Mutations in a minibinder against a transcriptional regulator

A phenylalanine on one helix of the target, a transcriptional regulator, marks a site that also includes a leucine, several serines and a loop carrying histidine and lysine. The binder is a helical minibinder of 89 residues. All structures are modelled, so every effect on binding is a prediction rather than a measurement.

Target sequence: MQVSTKFTIAIHILAAAEYFGKDHKVTSDLLASSIGSNPVIIRNIMGSLRDAGLIEVKRGPGGITIARPLDEMTFYDVYEAVETNKEELFNFHDGININCPVGRNIHAALDSKLAEAQKKFEEDLKQFYVGDVVRDLHQAIEKETA

Starting design: MSEEEKKEFKKKLKKKFLKKIEEYMKRLEKLEKTKGPEYKEKIEDLKSSLRLLRILLKMARPPGNAQFYKNVGDVLEKIYEEIVELENQ

The two are predicted to dock like this:
């Protein structure tokens, strides 16, 4: 089972934007520097977050702002924004042999159960908030400075 | 390259970048005094970016990965080009 690193990078973007945005204009280049990731990856994920209405990006070399309260932003909101319908939690293998009775019936037997598992995973993501991550991050940083 | 050699190279690079940040800040402060008000926001944005880069470099523990230093260097080069453009206008 794999949730792509896009999700955790997206959470990192939101946390860094919140943490540094109080005192600085935060741009994609500065986020890429902070996160230590390829700027192209950062800009692509920022585009997904903007398109989903989770951040706003000002024109030109403008900074980003968080568009919705982080205490109201769930893991599902972020997951949906960056994990489009391109990748399901489960992927079927290719090349199924329909000449075998198991092969020709495996989709009918398995698809609904995979869909149910996927739905439960997505519902569970709605129970976690980005704001909780940011608060835990702030506490961890404060402990480093103590 | 050994881990000690990698750490020493990154320490030199961090020191080099911090020197560039201070040079660029001085040049921007001079521009702030000599350029018209239409440039004020751009100059402030560049100064803000330099302050954040300084923070990131000082907070790095351990010295950071190669991508971090590449990204910082690239941003500093972009800022340098903006400074030169302002100085020539």
């Amino acid at each position: 089972m794999q949730v792509s690193t896009k999700f955790t990078i997206a959470i990192h973007i939101l946390a860094a934007a919140e943490y540094f945005g109080k005192d600085h204009k935060v741009t994609s280049d500065l986020l890429a520097s902070s996160i230590g990731s390829n700027p192209v990856i950062i800009r692509n994920i920022m585009g997904s977050l903007r398109d989903a209405g989770l951040i706003e990006v000002k024109r030109g070399p403008g900074g980003i702002t968080i568009a919705r309260p982080l205490d109201e932003m769930t893991f599902y909101d972020v997951y949906e924004a960056v994990e489009t319908n391109k990748e399901e939690l489960f992927n079927f293998h290719d090349g199924i042999n329909i000449n075998c009775p198991v092969g020709r019936n495996i989709h009918a037997a398995l698809d609904s159960k995979l869909a149910e598992a996927q739905k439960k995973f997505e519902e569970d993501l709605k129970q976690f908030y980005v704001g909780d991550v940011v608060r835990d991050l702030h506490q961890a940083i404060e402990k480093e400075t103590a | 390259m050994s881990e000690e050699e990698k750490k020493e190279f990154k320490k030199k690079l961090k020191k080099k970048f911090l020197k560039k940040i201070e040079e660029y800040m001085k040049r921007l402060e001079k521009l702030e005094k000599t350029k018209g008000p239409e440039y004020k926001e751009k100059i402030e944005d560049l100064k803000s970016s330099l302050r954040l880069l300084r923070i990131l470099l000082k907070m790095a523990r351990p010295p950071g990965n190669a991508q971090f230093y590449k990204n910082v260097g690239d941003v500093l080069e972009k800022i340098y080009e903006e400074i030169v453009e302002l100085e020539n206008q």

Binder helix 2 lies against target F20, H24, K25 and L30, while helix 3 meets the target between D29 and P39. Each candidate is made from the working design, the best so far, and compared with it.

The first candidate, G64->A/E77->D, changes a loop residue and a helix 3 residue, neither in steady contact with the target. With both mutations present, the binder's hold is predicted to loosen. No reliable bound arrangement emerges, and the original contacts do not explain the loss.

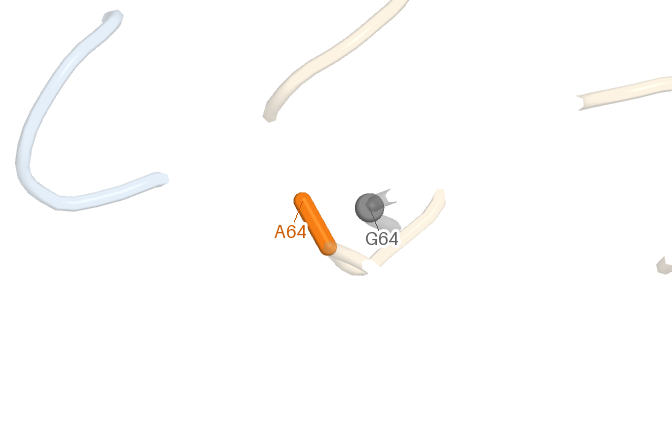
G64->A is shown with no target residue near enough to draw; close-ups use gray for the old side chain, orange for the new and blue for the target. Throughout, dashed lines are the polar contacts of just the one model drawn; the text goes by what most predictions agree on, which may be fewer bonds.

K78->P replaces a helix 3 lysine that forms a salt bridge with target D29. The mutation weakens predicted binding. The binder's placement becomes uncertain, probably because proline removes the charge and disturbs the helix.

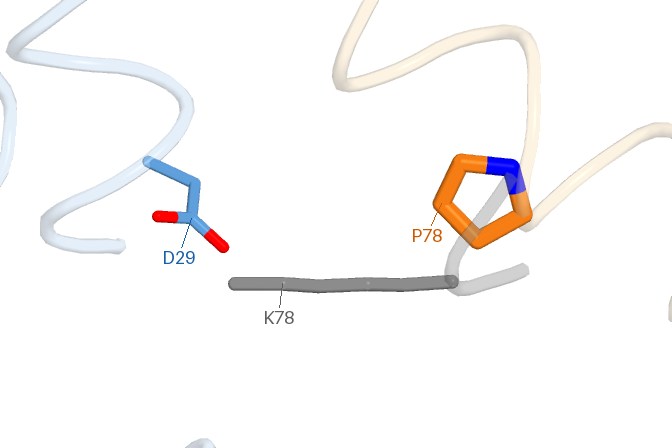
K78->P is shown beside target D29.

In L56->A/N71->S/K78->R, the helix 2 leucine rests on target F20, S33 and S34. On helix 3, N71 hydrogen-bonds to the backbone of target A32 and S37, and K78 pairs with target D29. The set is computed to underperform the working design and gives no dependable complex. The shorter alanine and serine may fail to reach their partners.

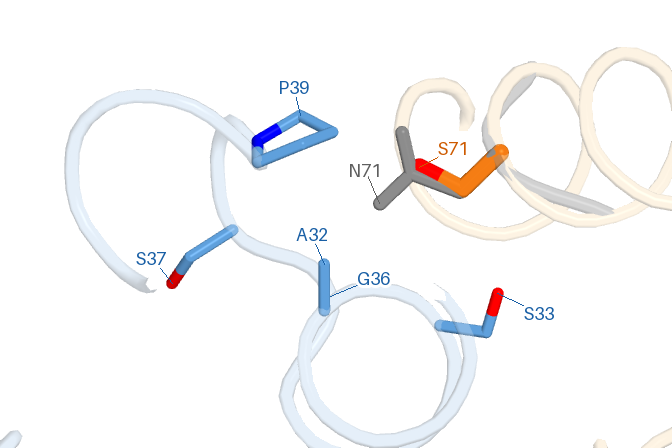
N71->S is overlaid on the earlier pose, with target A32, S33, G36, S37 and P39.

D45->Y/S49->L alters helix 2, where D45 forms a salt bridge with target K25 and S49 grazes target L30. This variant is expected to be less able to bind. Its contacts are unresolved, but lost charge pairing and added bulk are both plausible causes.

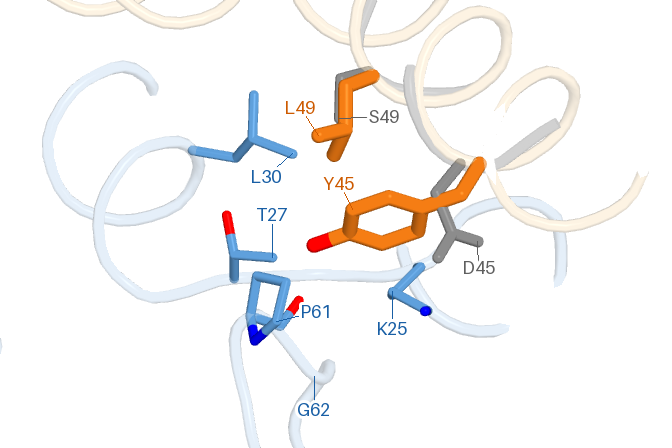
D45->Y/S49->L is overlaid on the earlier pose, near target K25, L30 and P61.

S49->Y/V72->A/V75->E changes the same serine and two helix 3 valines: V72 brushes target S33, and V75 lies against target D29. Given these mutations, the modelled hold slackens, and the binder finds no clear position. Glutamate may repel target D29, or tyrosine may crowd target L30.

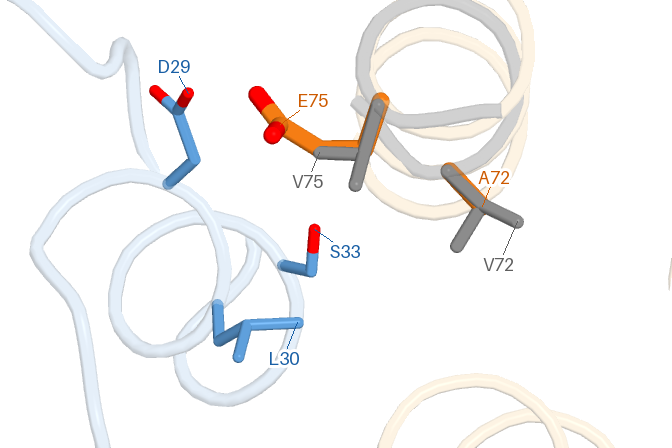
V72->A/V75->E is overlaid on the earlier pose, with target D29, L30 and S33.

In S48->R/L53->Y/F68->R, helix 2 residue S48 skims target H24 and K25, L53 meets target L30, and helix 3 residue F68 meets target S33. The combination reduces predicted binding. No trustworthy complex results, perhaps because the larger helix 2 side chains do not fit.

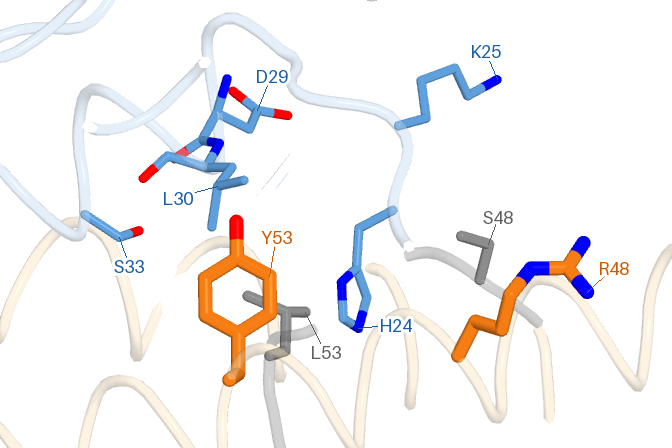
S48->R/L53->Y is shown with target H24, K25, D29, L30 and S33.

R51->H/L52->Q/K78->D replaces a light helix 2 contact with target H24, a leucine set against target F20, H24 and L30, and the lysine paired with target D29. The set falls below the working design in the prediction, with its docking uncertain. Glutamine likely suits the nonpolar patch poorly, and aspartate would face a like charge.

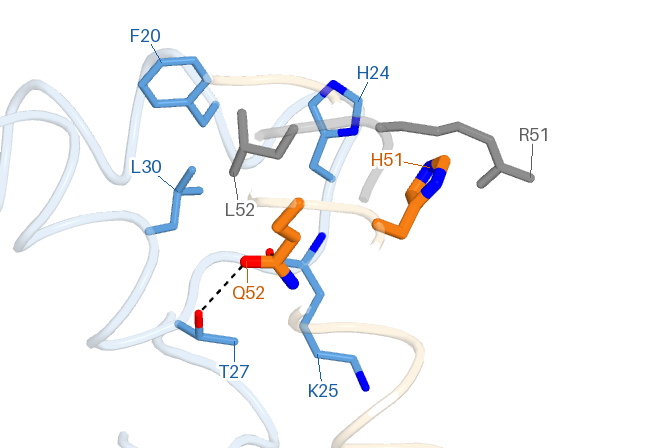
R51->H/L52->Q is shown with target F20, H24 and L30.

S48->N/S49->A/R51->S changes helix 2 residues that only just reach the target: S48 at H24 and K25, S49 at L30, and R51 at H24. The variant is predicted to be far better able to bind and becomes the working design. N48 lies against target H24 and K25 and hydrogen-bonds to the K25 backbone, A49 sits on target L30, and S51 hydrogen-bonds to target H24. Compact side chains appear to let the helix settle closely, though no single mutation can be credited.

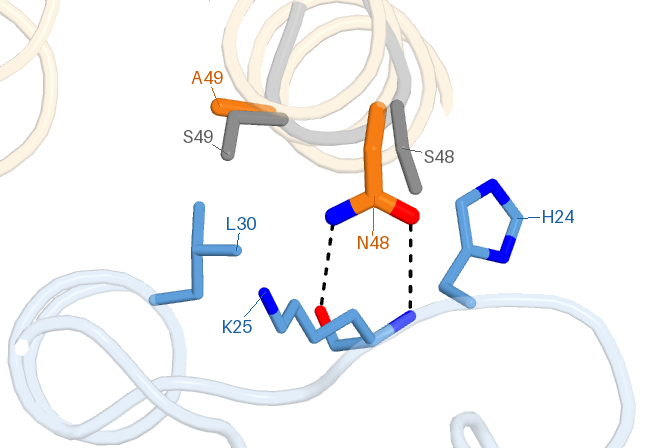
S48->N/S49->A is shown with target H24, K25 and L30.

N48->S/L56->I/G64->A changes that asparagine, the leucine on target F20, S33 and S34, and the loop glycine, which has no steady partner. With these in place, the hold is expected to loosen greatly. S48 keeps the backbone hydrogen bond but loses the packing, I56 reaches only target S34, and A64 gains no stable contact. Thinner packing along helix 2 may account for the loss.

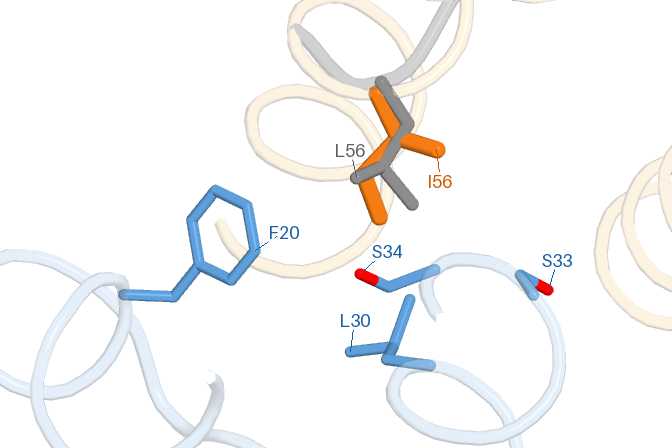
L56->I is shown with target F20, L30, S33 and S34.

D45->E lengthens the helix 2 acid paired with target K25. It weakens modelled binding. E45 rests on target P61 and gives up the salt bridge, suggesting that the pairing depends on length as well as charge.

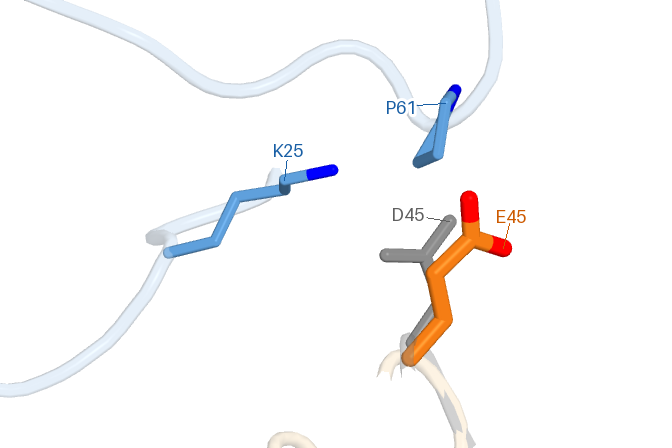
D45->E is shown with target K25 and P61.

N48->A/S51->P replaces the helix 2 residues that hydrogen-bond to target K25 and H24. This pair is computed to trail the working design by a wide margin, and no reliable placement is found. Neither new side chain can form those bonds, and proline may also distort the helix.

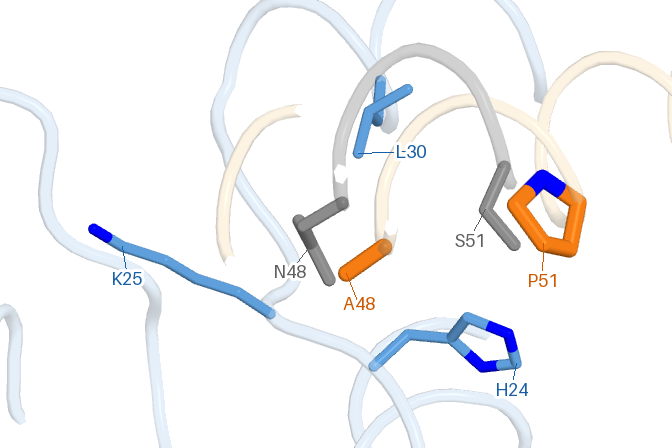
N48->A/S51->P is shown with target H24, K25 and L30.

L52->F changes the helix 2 leucine that touches target F20, H24 and L30. The variant is expected to bind better and is carried forward. F52 keeps those contacts and also reaches target V26 and S34, so the aromatic ring probably fills this partly nonpolar patch more fully.

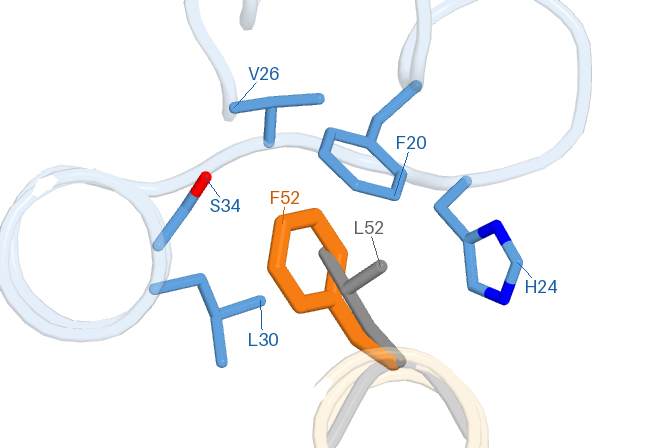
L52->F is shown with target F20, H24, V26, L30 and S34.

L56->P changes the leucine one turn further on, against target F20, S33 and S34. With proline there, the predicted hold loosens. P56 retains only target F20, which binder I55 now also touches. Lost contact with the serines and strain in the helix likely outweigh that addition.

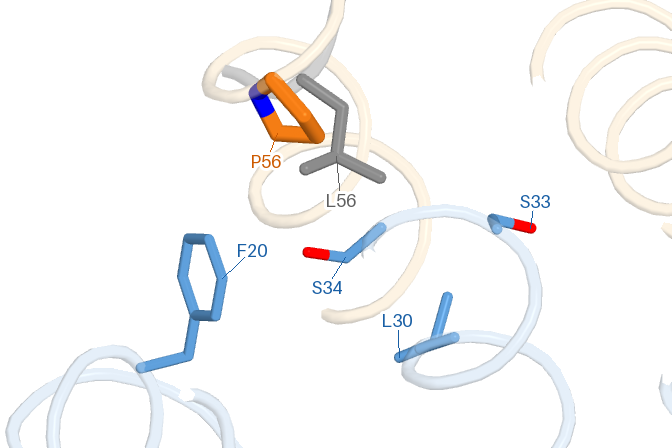
L56->P is shown with target F20, L30, S33 and S34.

S51->Y/L56->Q/V75->K replaces the serine bonded to target H24, the same leucine, and a helix 3 valine now lightly touching target D29, L30 and S33. These mutations sharply weaken predicted binding and leave the complex undefined. Bulk at position 51 and polarity at 56 are possible causes.

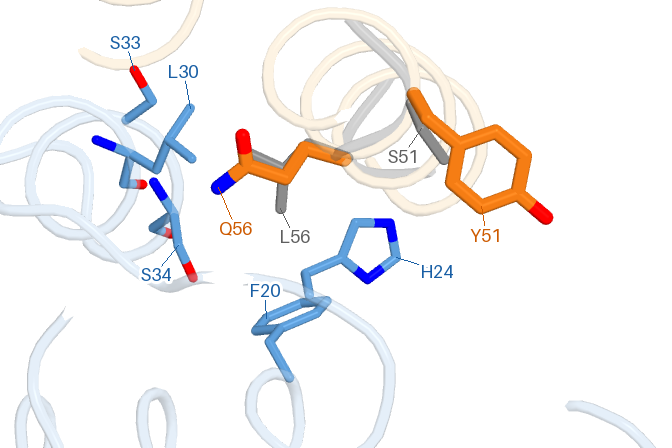
S51->Y/L56->Q is overlaid on the earlier pose, with target F20, H24, L30, S33 and S34.

K11->E/N48->S/F52->L changes a helix 1 lysine with no steady target contact, the asparagine on target H24 and K25, and the ring beside target F20 and L30. In the prediction, the set stands far below the working design. E11 remains unengaged, S48 only grazes target D23, H24 and K25, and L52 no longer reaches target V26 or S34. The helix 2 reversions are the likely cause.

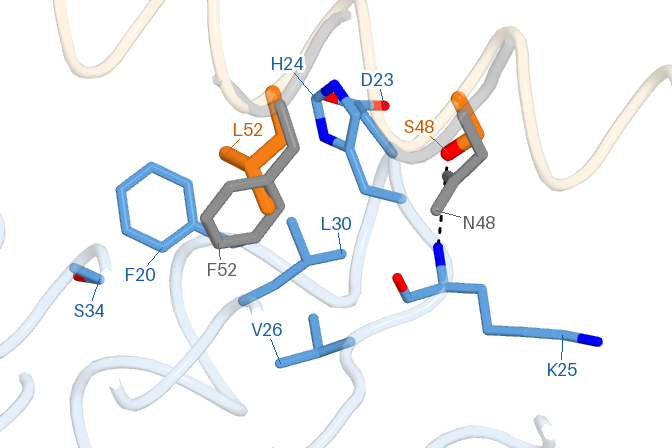
N48->S/F52->L is shown with target F20, H24, K25, V26, L30 and S34.

In K10->F/D45->S/Q67->K, helix 1 residue K10 has no stable partner on the target, D45 pairs with target K25, and helix 3 residue Q67 lies on target G36 and S37. The variant is modelled as much less able to bind. Its contacts cannot be assigned, although losing the salt bridge may contribute, as with D45->E.

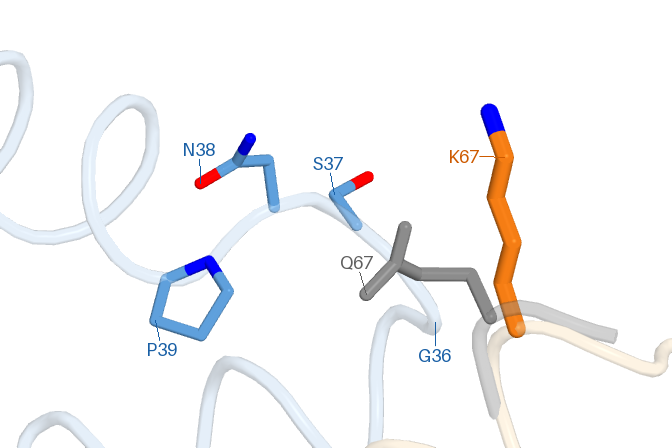
Q67->K is overlaid on the earlier pose, with target G36, S37, N38 and P39.

L56->I/N65->P changes the leucine on target F20, S33 and S34 and a loop asparagine that hydrogen-bonds to the backbone of target G36. Provided both mutations are present, the hold is predicted to tighten, and both are kept. I56 preserves the leucine's contacts, P65 makes no steady contact, and binder F52 loses target V26, so the contacts do not explain the gain. Proline may stiffen the loop. Isoleucine touches more here than in the earlier L56->I candidate, suggesting that its fit depends on the surrounding sequence.

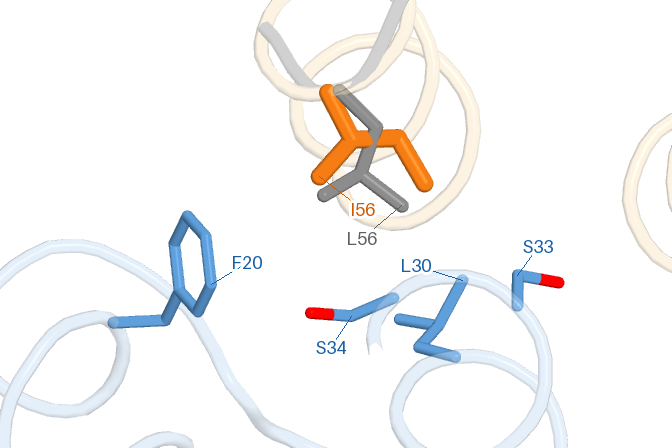
L56->I is shown with target F20, L30, S33 and S34.

This candidate is the best overall. It carries S48->N/S49->A/R51->S/L52->F/L56->I/N65->P, has a confidently modelled interface and is predicted to bind far better than the starting design.

Final design: MSEEEKKEFKKKLKKKFLKKIEEYMKRLEKLEKTKGPEYKEKIEDLKNALSFLRIILKMARPPGPAQFYKNVGDVLEKIYEEIVELENQ

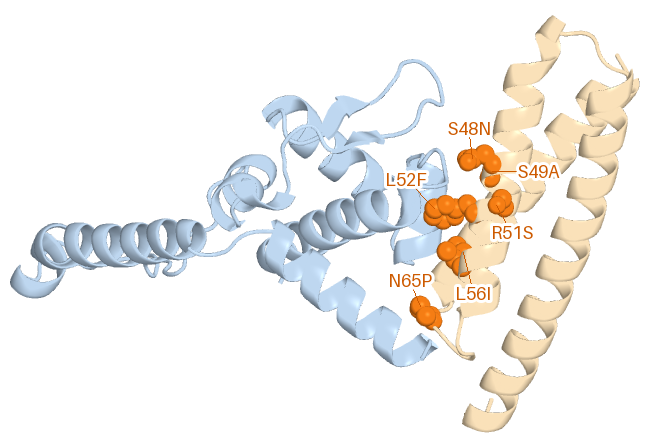
The final complex is shown with the target in pale blue, the binder in pale orange and side chains that differ from the start as orange spheres.

Against this target, the predictions favor a binder whose helix 2 combines close nonpolar packing with short polar side chains. Aromatic F52 and branched I56 cover target F20 and S34, while small A49 and aliphatic L53 meet target L30. N48 and S51 supply hydrogen bonds to the target's H24 and K25 loop, and D45 has a suitable length to pair with target K25. On helix 3, Q67 lies on target G36 and S37, and the N71 amide bonds to the target backbone. Positive charges at K78 and loop residue R61 pair with target D29 and E144, respectively.

The predictions disfavor proline within the contacting helices, though it is accepted at loop position 65, and they disfavor a longer acid at 45. Less certainly, because these mutations come in combinations, they argue against bulky residues at 49 and 51, shortening N48, polar residues at 52 and 56, and acids facing target D29.